Nanobody variants against a RelE/ParE family toxin

The site on this type II toxin-antitoxin system RelE/ParE family toxin, from Hyphomicrobiales, posed a problem of mixed chemistry. Its helices presented aliphatic and aromatic side chains among glutamates and an arginine, while a neighbouring strand offered backbone hydrogen bonds next to more positive charge. A binder had to cover the nonpolar surface without leaving the polar groups around it buried and unpaired. The binder here was a 125-residue nanobody. All structures were computed, and effects on binding were inferred from those models rather than measured.

Target sequence: MECRIVFHAKAEAELEQLYEDIAERASPAVAWNFVVGIRDHCLGLSTFPQRGTERVEIMPGLRIIGYRRAVSIVFAVDGERVLILGIFYAGRNITPELLEERL

Starting nanobody: DVQLVESGGGLVQPGGSLRLSCAASGFLRNLQAMGWFRQAPGKEREFIGAIRLEDGETYYAISERGRFTISRDNSKNTLYLQMNSLRPEDTAVYYCAAAYFGGSFARRPQFWDYWGQGTLVTVSS

The predicted pose of the binder on its target:
Amino acid sequence: MECRIVFHAKAEAELEQLYEDIAERASPAVAWNFVVGIRDHCLGLSTFPQRGTERVEIMPGLRIIGYRRAVSIVFAVDGERVLILGIFYAGRNITPELLEERL
Amino acid sequence: DVQLVESGGGLVQPGGSLRLSCAASGFLRNLQAMGWFRQAPGKEREFIGAIRLEDGETYYAISERGRFTISRDNSKNTLYLQMNSLRPEDTAVYYCAAAYFGGSFARRPQFWDYWGQGTLVTVSS
Repeated sequence: MECRIVFHAKAEAELEQLYEDIAERASPAVAWNFVVGIRDHCLGLSTFPQRGTERVEIMPGLRIIGYRRAVSIVFAVDGERVLILGIFYAGRNITPELLEERL
Repeated sequence: DVQLVESGGGLVQPGGSLRLSCAASGFLRNLQAMGWFRQAPGKEREFIGAIRLEDGETYYAISERGRFTISRDNSKNTLYLQMNSLRPEDTAVYYCAAAYFGGSFARRPQFWDYWGQGTLVTVSS
């Protein structure tokens, strides 16, 4: 059974900010390709939601996958649903405080 | 694949009302939003509003001024746009769209994954 992918509103906002940053620094075309790549990577979790590394030291059930060594995608599996909790630049310190209100 | 089919467009007098429908079919499982755009002659496609499919939250472009209401029928995968107090400047082709993203991100046309063919609304006396 495939899981439904749901983006938290803050994760959507983070994706929009990534688009704006890249569009300004490079171009709208480069920004769009990057953001679509992240989206498609997230949608791939529908069939294999147990991908990535579970980060129990941050929060129980939290998982992280990377995209192009540039972005960390933070998610949790909730029944038949994968909730995308955050989209962050790689190297960002991901803490419980950053995510606590999104669960 | 997702297919979107708009209906309900036509000729209406200023001050009148119209209700547009958008029937969605195909693989809808991971869609996050459905919404409405319009394109007047010689203008860019303009965001009207959208509904977040997970929780039904609606959000609208500021230029709406409360005349338009978005709703949907979950059981039929149909999105509606109720337009009231129509004005000649509302004349446009109205498009239904669907996306894998929602929220403020969804205001930009390039971030919408599927589009209908459009339905023409003409507001003229």

Numbering is sequential along each chain and follows no antibody scheme. Each design was made from the baseline, meaning the best design up to that point, and compared with it.

In the starting model, the binder's CDR1 residues N30 and Q32 hydrogen bonded to the backbone of the target strand. In CDR2, R52 paired with target E12, and E54 with target R4 and R81. CDR3 laid Y100, F101, F105 and F111 against the helices, and its R108 and D113 formed salt bridges with target E20 and R39, respectively.

The first design combined Q32M in CDR1 with E54Y in CDR2 and was predicted to weaken binding. Binder Q32 had hydrogen bonded to the backbone of target I5 and F7, and E54 had rested on target V6 while pairing with the arginines. The variant could not be placed reliably, but methionine cannot reproduce an amide's hydrogen bonds and tyrosine carries no negative charge, so either edit may have cost something.

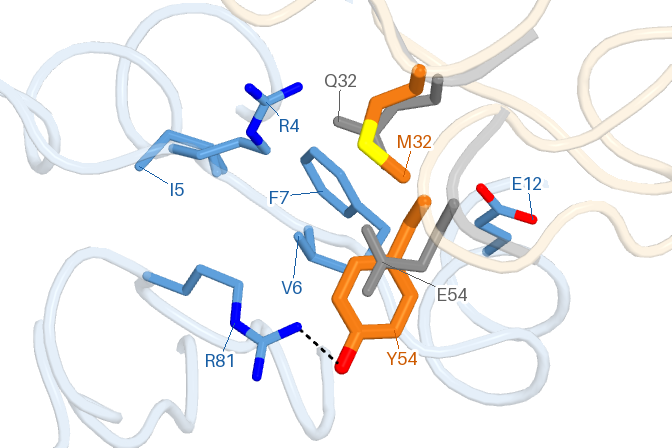
E54Y and Q32M near target R4, I5, F7 and R81, with old side chains in gray, new ones in orange and target residues in blue. Each close-up shows one of several predicted models, with close polar atoms joined by dashes; the text goes by what most predictions agree on, which may be fewer bonds.

With N30Y in CDR1 and S104N in CDR3, predicted affinity fell sharply. Binder N30 had bonded to the backbone of target I5 while fitting against I5 and L43, and S104 had hydrogen bonded to target E16. No dependable model of the new contacts emerged. A tyrosine ring may have been too large for the asparagine's place, although its effect could not be separated from that of S104N.

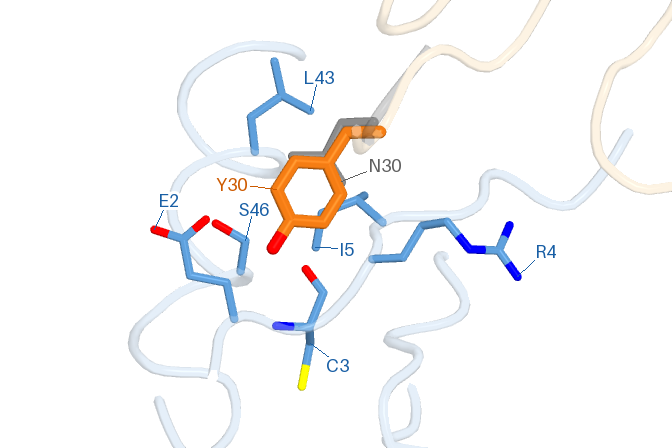
N30Y, overlaid on the baseline pose, beside target R4, I5 and L43.

The CDR3 edits R108F and Q110Y were predicted to be strongly deleterious. In the baseline, R108 paired with target E20, and Q110 hydrogen bonded to target Y19 and leaned on W32. The variant's position was uncertain, so there was no evidence that the added rings found aromatic partners to make up for the missing charge and amide.

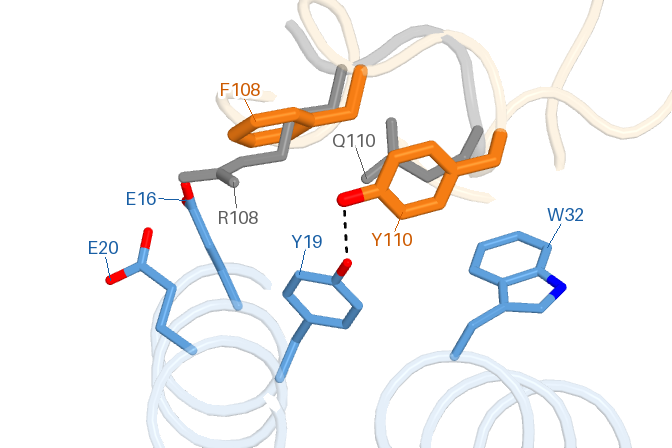
Q110Y and R108F with target E16, Y19, E20 and W32.

Combining R29N, E54Q and G102K, one edit in each CDR, lowered predicted affinity greatly. Binder R29 had reached the backbone of target E2, E54 had paired with target R4 and R81, and the G102 backbone had bonded to target E12. The new complex was poorly defined. Glutamine kept roughly the shape of E54 without its charge, and lysine may have needed room that a glycine position could not offer.

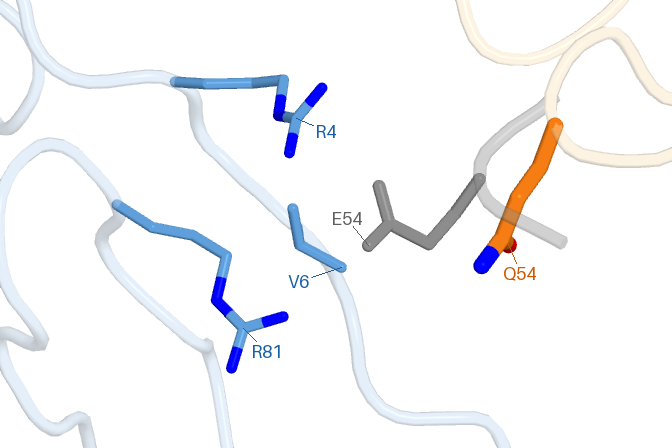
E54Q beside target R4, V6 and R81.

Three adjacent CDR3 edits, Y100F, F101Q and G102H, were predicted to weaken binding severely. Binder Y100 had lain against target R39 and L43, and F101 against target F7, L15 and R39. The variant gave no trustworthy geometry. Plausible causes were a polar amide on a largely nonpolar patch, and a ring replacing the glycine whose backbone met target E12.

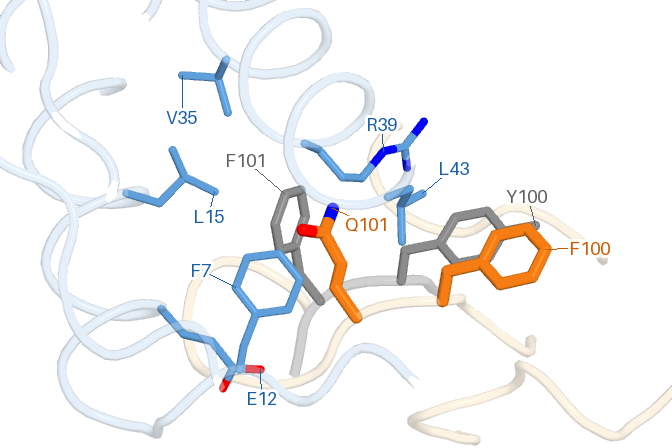
F101Q and Y100F among target F7, L15, R39 and L43.

A design carrying N30F in CDR1, with G103H and Q110V in CDR3, showed a large fall in predicted affinity. All three original residues had made hydrogen bonds: N30 to the backbone of target I5, G103 through its own backbone to target E12, and Q110 to target Y19. Phenylalanine and valine side chains cannot make such bonds, but without a reliable complex the loss could not be assigned.

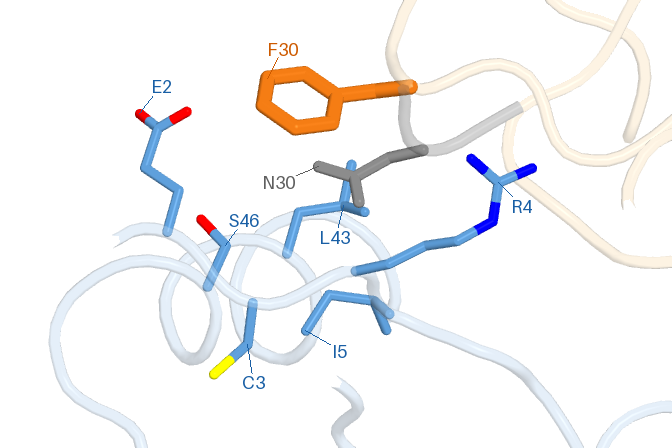
N30F near target I5, L43 and S46.

Q32I together with the CDR3 edit F105H was predicted to be deleterious. Binder F105 had covered target L15, E16 and V35, and Q32 had held the target strand's backbone. The replacements could not be located with confidence. Isoleucine lacks the amide for the strand, and histidine was probably a more polar partner than the helical patch favored.

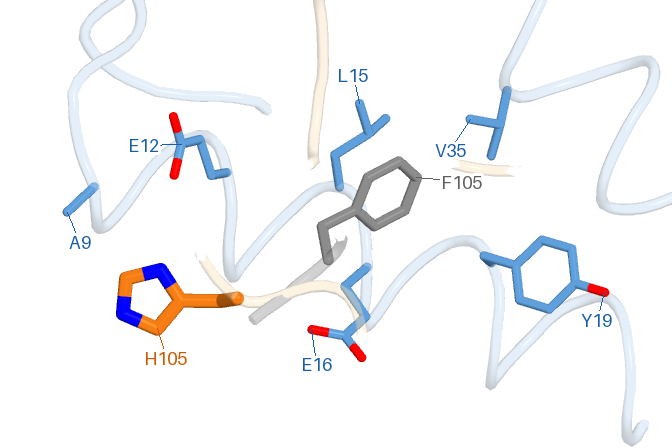
F105H with target L15, E16, Y19 and V35.

Predicted affinity fell with R29S and E54D. Both edits shortened binder side chains, one that had reached the backbone of target E2 and one that had paired with target R4 and R81. Aspartate preserved the charge, so lost reach at either position was a possible cause, though the model was too uncertain to show it.

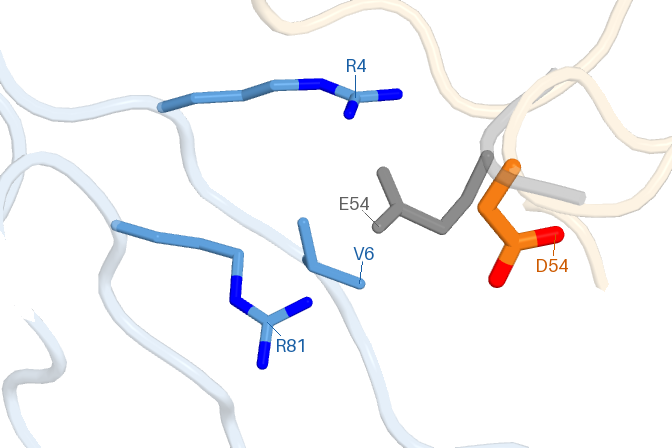
E54D next to target R4, V6 and R81.

The set Y100T, F101Y and F105Y was predicted to be highly deleterious. The original binder rings had together spanned target F7, L15, E16, V35, R39 and L43, and the variant had no well-defined placement. Threonine removed much of the packing surface at position 100, while the new tyrosines may have pushed hydroxyls into nonpolar surroundings.

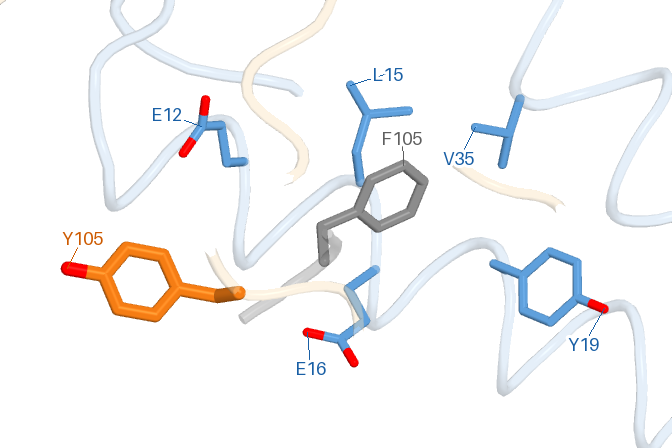
F105Y, superimposed on the baseline pose, with target L15, E16, Y19 and V35.

L28I and R29L in CDR1, together with F101W, were predicted to be neutral, and the baseline stood. Binder position 28 had no persistent target contact in either form. L29 traded the hydrogen bond to the target E2 backbone for packing against E2 and R4. W101 kept target L15 and R39, left F7 and reached V35 and V36, while binder F105 lost its backbone bond to target E16. Gains and losses may have cancelled.

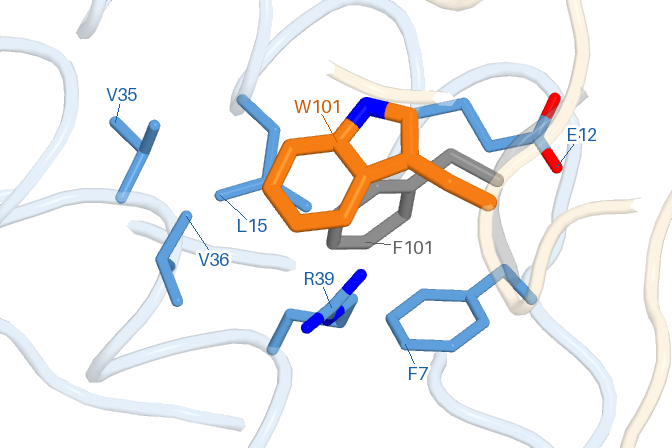
F101W among target F7, L15, V35, V36 and R39.

The single edit S104G left predicted affinity essentially unchanged and was not carried forward. The serine had hydrogen bonded to target E16, and glycine bonded to the same residue through its backbone. The hydroxyl therefore appeared dispensable.

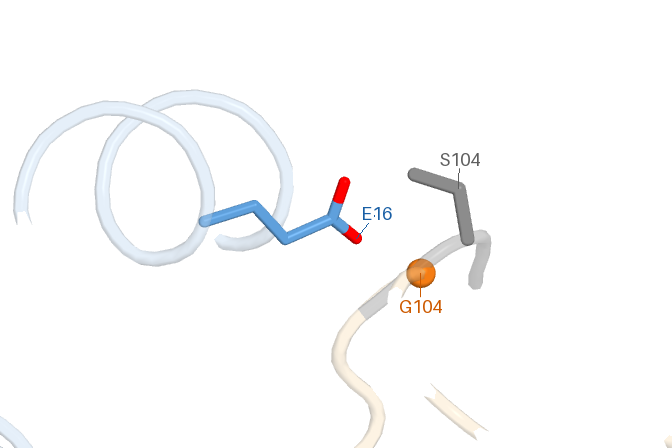
S104G beside target E16.

R29D and E54D, joined by D113E in CDR3, were predicted to weaken binding. Binder D113 had paired with target R39, so this design altered the length of both that acid and the one facing target R4 and R81. It also put a negative charge where R29 had approached target E2. Repulsion there was conceivable, but the new contacts remained unresolved.

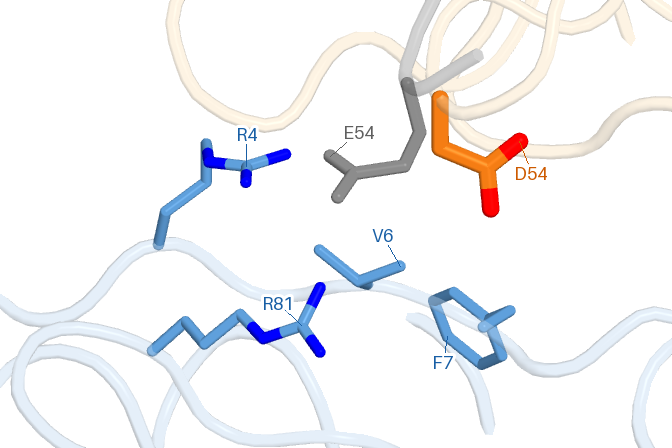
E54D with target R4, V6, F7 and R81.

F101L alone was predicted to strengthen binding greatly, and this design became the baseline. Leucine retained the ring's contacts with target F7, L15 and R39 and added W32. Nearby, binder F105 gained packing against target Y19 and W32, and S104 against target E16. Hydrogen bonds were lost from the G103 backbone to target E12, from the F105 backbone to target E16, and from Q110 to target Y19. The smaller, branched side chain probably let CDR3 settle more snugly on the helices, with the improved fit outweighing those bonds.

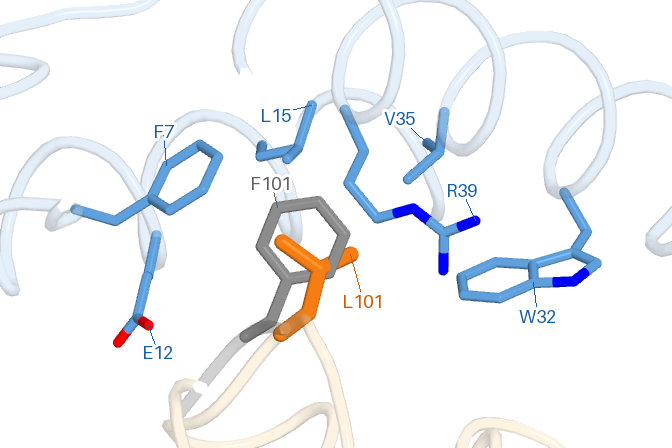
F101L among target F7, L15, W32 and R39.

On this baseline, R52L in CDR2 and F105I caused a steep drop in predicted affinity. Binder R52 had bonded to the backbone of target F7, and F105 had contacted target L15, E16, Y19, W32 and V35. No convincing arrangement was found for the variant. Leucine could not supply the arginine's hydrogen bond, and isoleucine, which branches close to the backbone, may have fitted poorly at position 105.

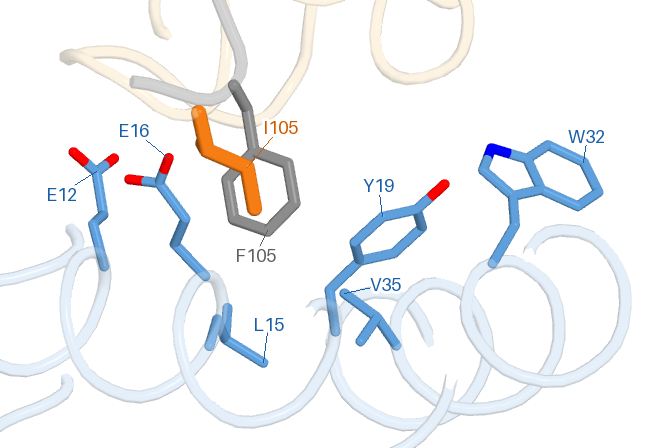
F105I with target L15, Y19, W32 and V35.

Pairing N30H with F105L was predicted to be deleterious. Binder H30 kept the bond to the target I5 backbone and the contact with L43, but packed against R4 in place of I5. L105 held target L15, E16 and Y19 while giving up W32 and V35, and binder L101 also lost target W32. In return, binder R108 met target Y19, and Q110 hydrogen bonded to Y19 and, through its own backbone, to target W32. These mixed changes did not show which edit was responsible.

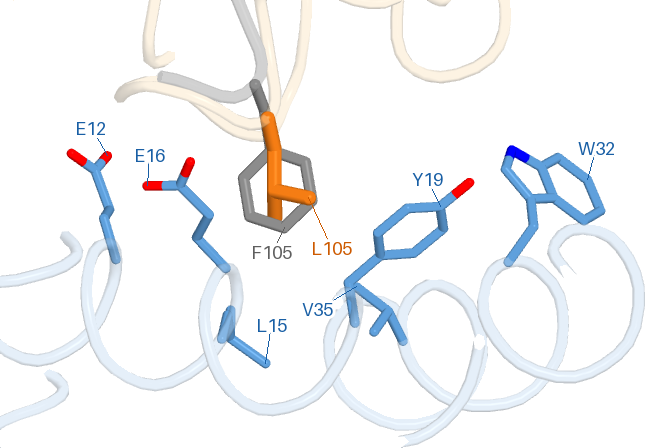
F105L near target L15, E16, Y19, W32 and V35.

With E54D, S104G and F105L, predicted affinity rose, and all three joined F101L in the baseline. Binder D54 stayed against target V6 but lacked the salt bridges in this model, G104 only grazed target E16, and L105 covered target L15, E16 and Y19. Binder R108 gained packing on target Y19, and Q110 both packed against target W32 and bonded to it through its own backbone. Binder L101 lost target W32, and G102 lost its bond to target E12.

A smaller, more flexible segment at 104 and 105 may have helped the following part of CDR3 to seat, though the contacts did not clearly explain the gain. Since E54D and F105L had both appeared in lower-ranked designs, those earlier losses may have come from their companion edits or the different background.

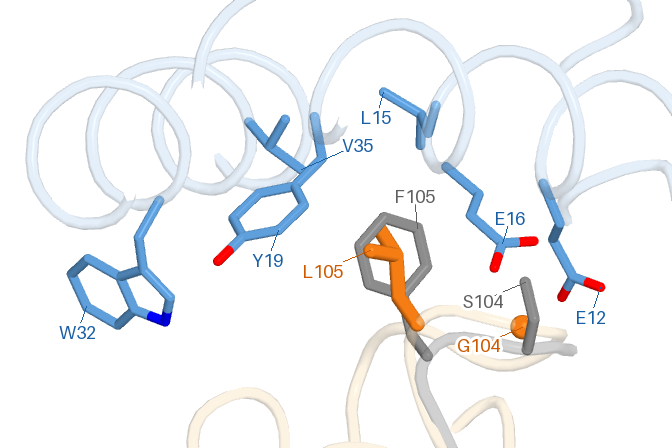
F105L and S104G with target L15, E16, Y19 and W32.

N30Y, with G104M and F111Y in CDR3, was predicted to weaken binding drastically. In the baseline, N30 bonded to the target I5 backbone, G104 hardly reached the target, and F111 lay against target Y19, W32 and V35. The variant's binding mode was unclear. Added bulk at 104 or a hydroxyl at 111 could have contributed, and the result matched the earlier designs with a large ring at position 30.

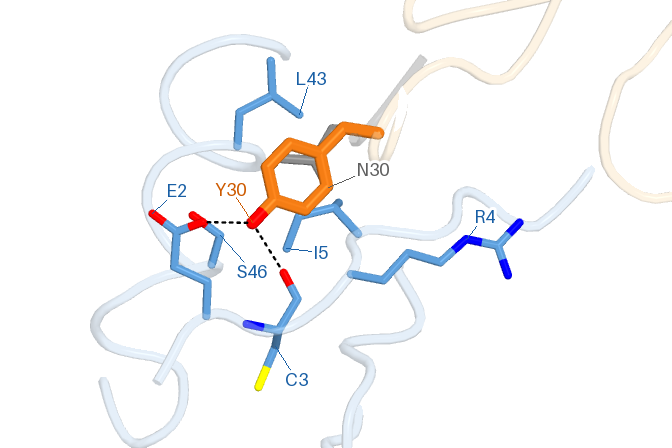
N30Y beside target R4, I5, L43 and S46.

R29L and the CDR3 edit W112M were predicted to be beneficial, and both entered the baseline. Binder R29 had by then only brushed target E2, C3 and R4, whereas L29 packed against R4. Leucine may have suited the arginine's aliphatic stem while removing a like charge from its vicinity. Position 112 made no lasting target contact before or after, but binder Q110 regained its hydrogen bond to target Y19, so an indirect contribution from W112M remained possible.

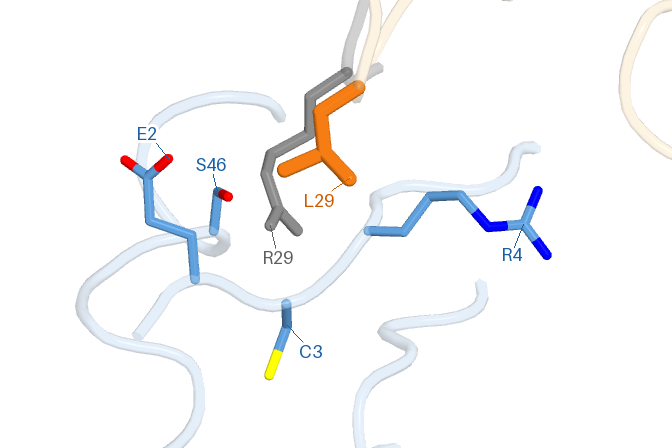
R29L near target E2, C3, R4 and S46.

With N30F and L101H, predicted affinity fell far below the baseline. Binder N30 had bonded to the target I5 backbone and touched I5 and L43, while L101 had rested on target F7 and R39. The model gave no firm position for either replacement. Putting a nonpolar ring at a hydrogen-bonding position and a polar ring at a packing position probably mismatched one or both.

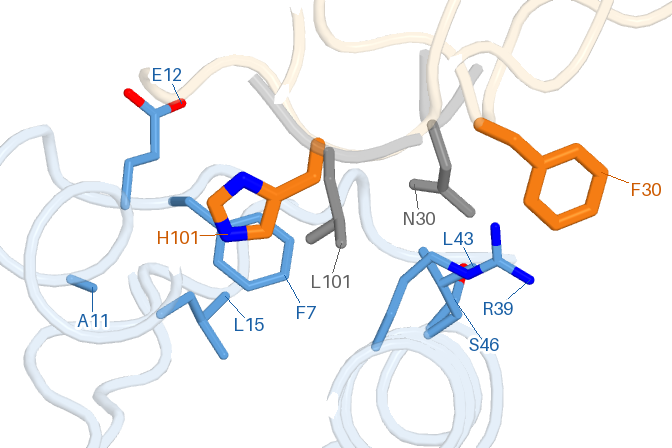
N30F and L101H, overlaid on the baseline pose, with target F7, L15, R39 and L43.

The best design overall carried R29L, E54D, F101L, S104G, F105L and W112M. Its interface was modelled with confidence, and its predicted binding was much stronger than that of the starting nanobody.

Final sequence: DVQLVESGGGLVQPGGSLRLSCAASGFLLNLQAMGWFRQAPGKEREFIGAIRLDDGETYYAISERGRFTISRDNSKNTLYLQMNSLRPEDTAVYYCAAAYLGGGLARRPQFMDYWGQGTLVTVSS

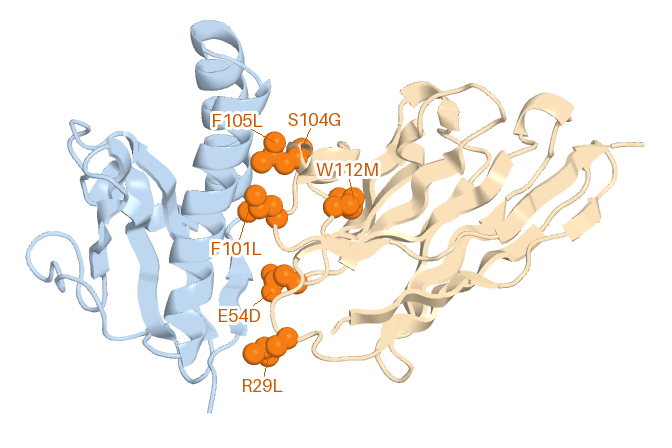
The whole final complex, with the target in pale blue, the binder in pale orange and side chains that differ from the start as orange spheres.

Along the target strand, the predictions favored polar side chains able to bond to backbone: binder N30 to target I5, Q32 to target I5 and F7, and R52 to target F7. They also favored complementary charges around the site. In the final model, binder R52 paired with target E12, D54 with target R4, R108 with target E16 and E20, and D113 with target R39. These positions were edited only in combinations, so their individual weights remained uncertain.

Over the helices, the predictions favored well-fitted nonpolar side chains above sheer size. The clearest case was leucine at binder 101, against target F7 and R39. Around it, binder Y100 covered target R39 and L43, L105 covered target L15, E16 and Y19, and F111 covered target Y19, W32 and V35, with binder Q110 adding hydrogen bonds to those target aromatics. Leucine was also accommodated at binder 29, and either serine or glycine at 104. The designs predicted to bind less well suggested what to avoid in the binder: rings at 30, loss of the amides at 32 and 110, removal of the paired charges, polar groups at 101 and 105, and bulky residues from 102 to 104.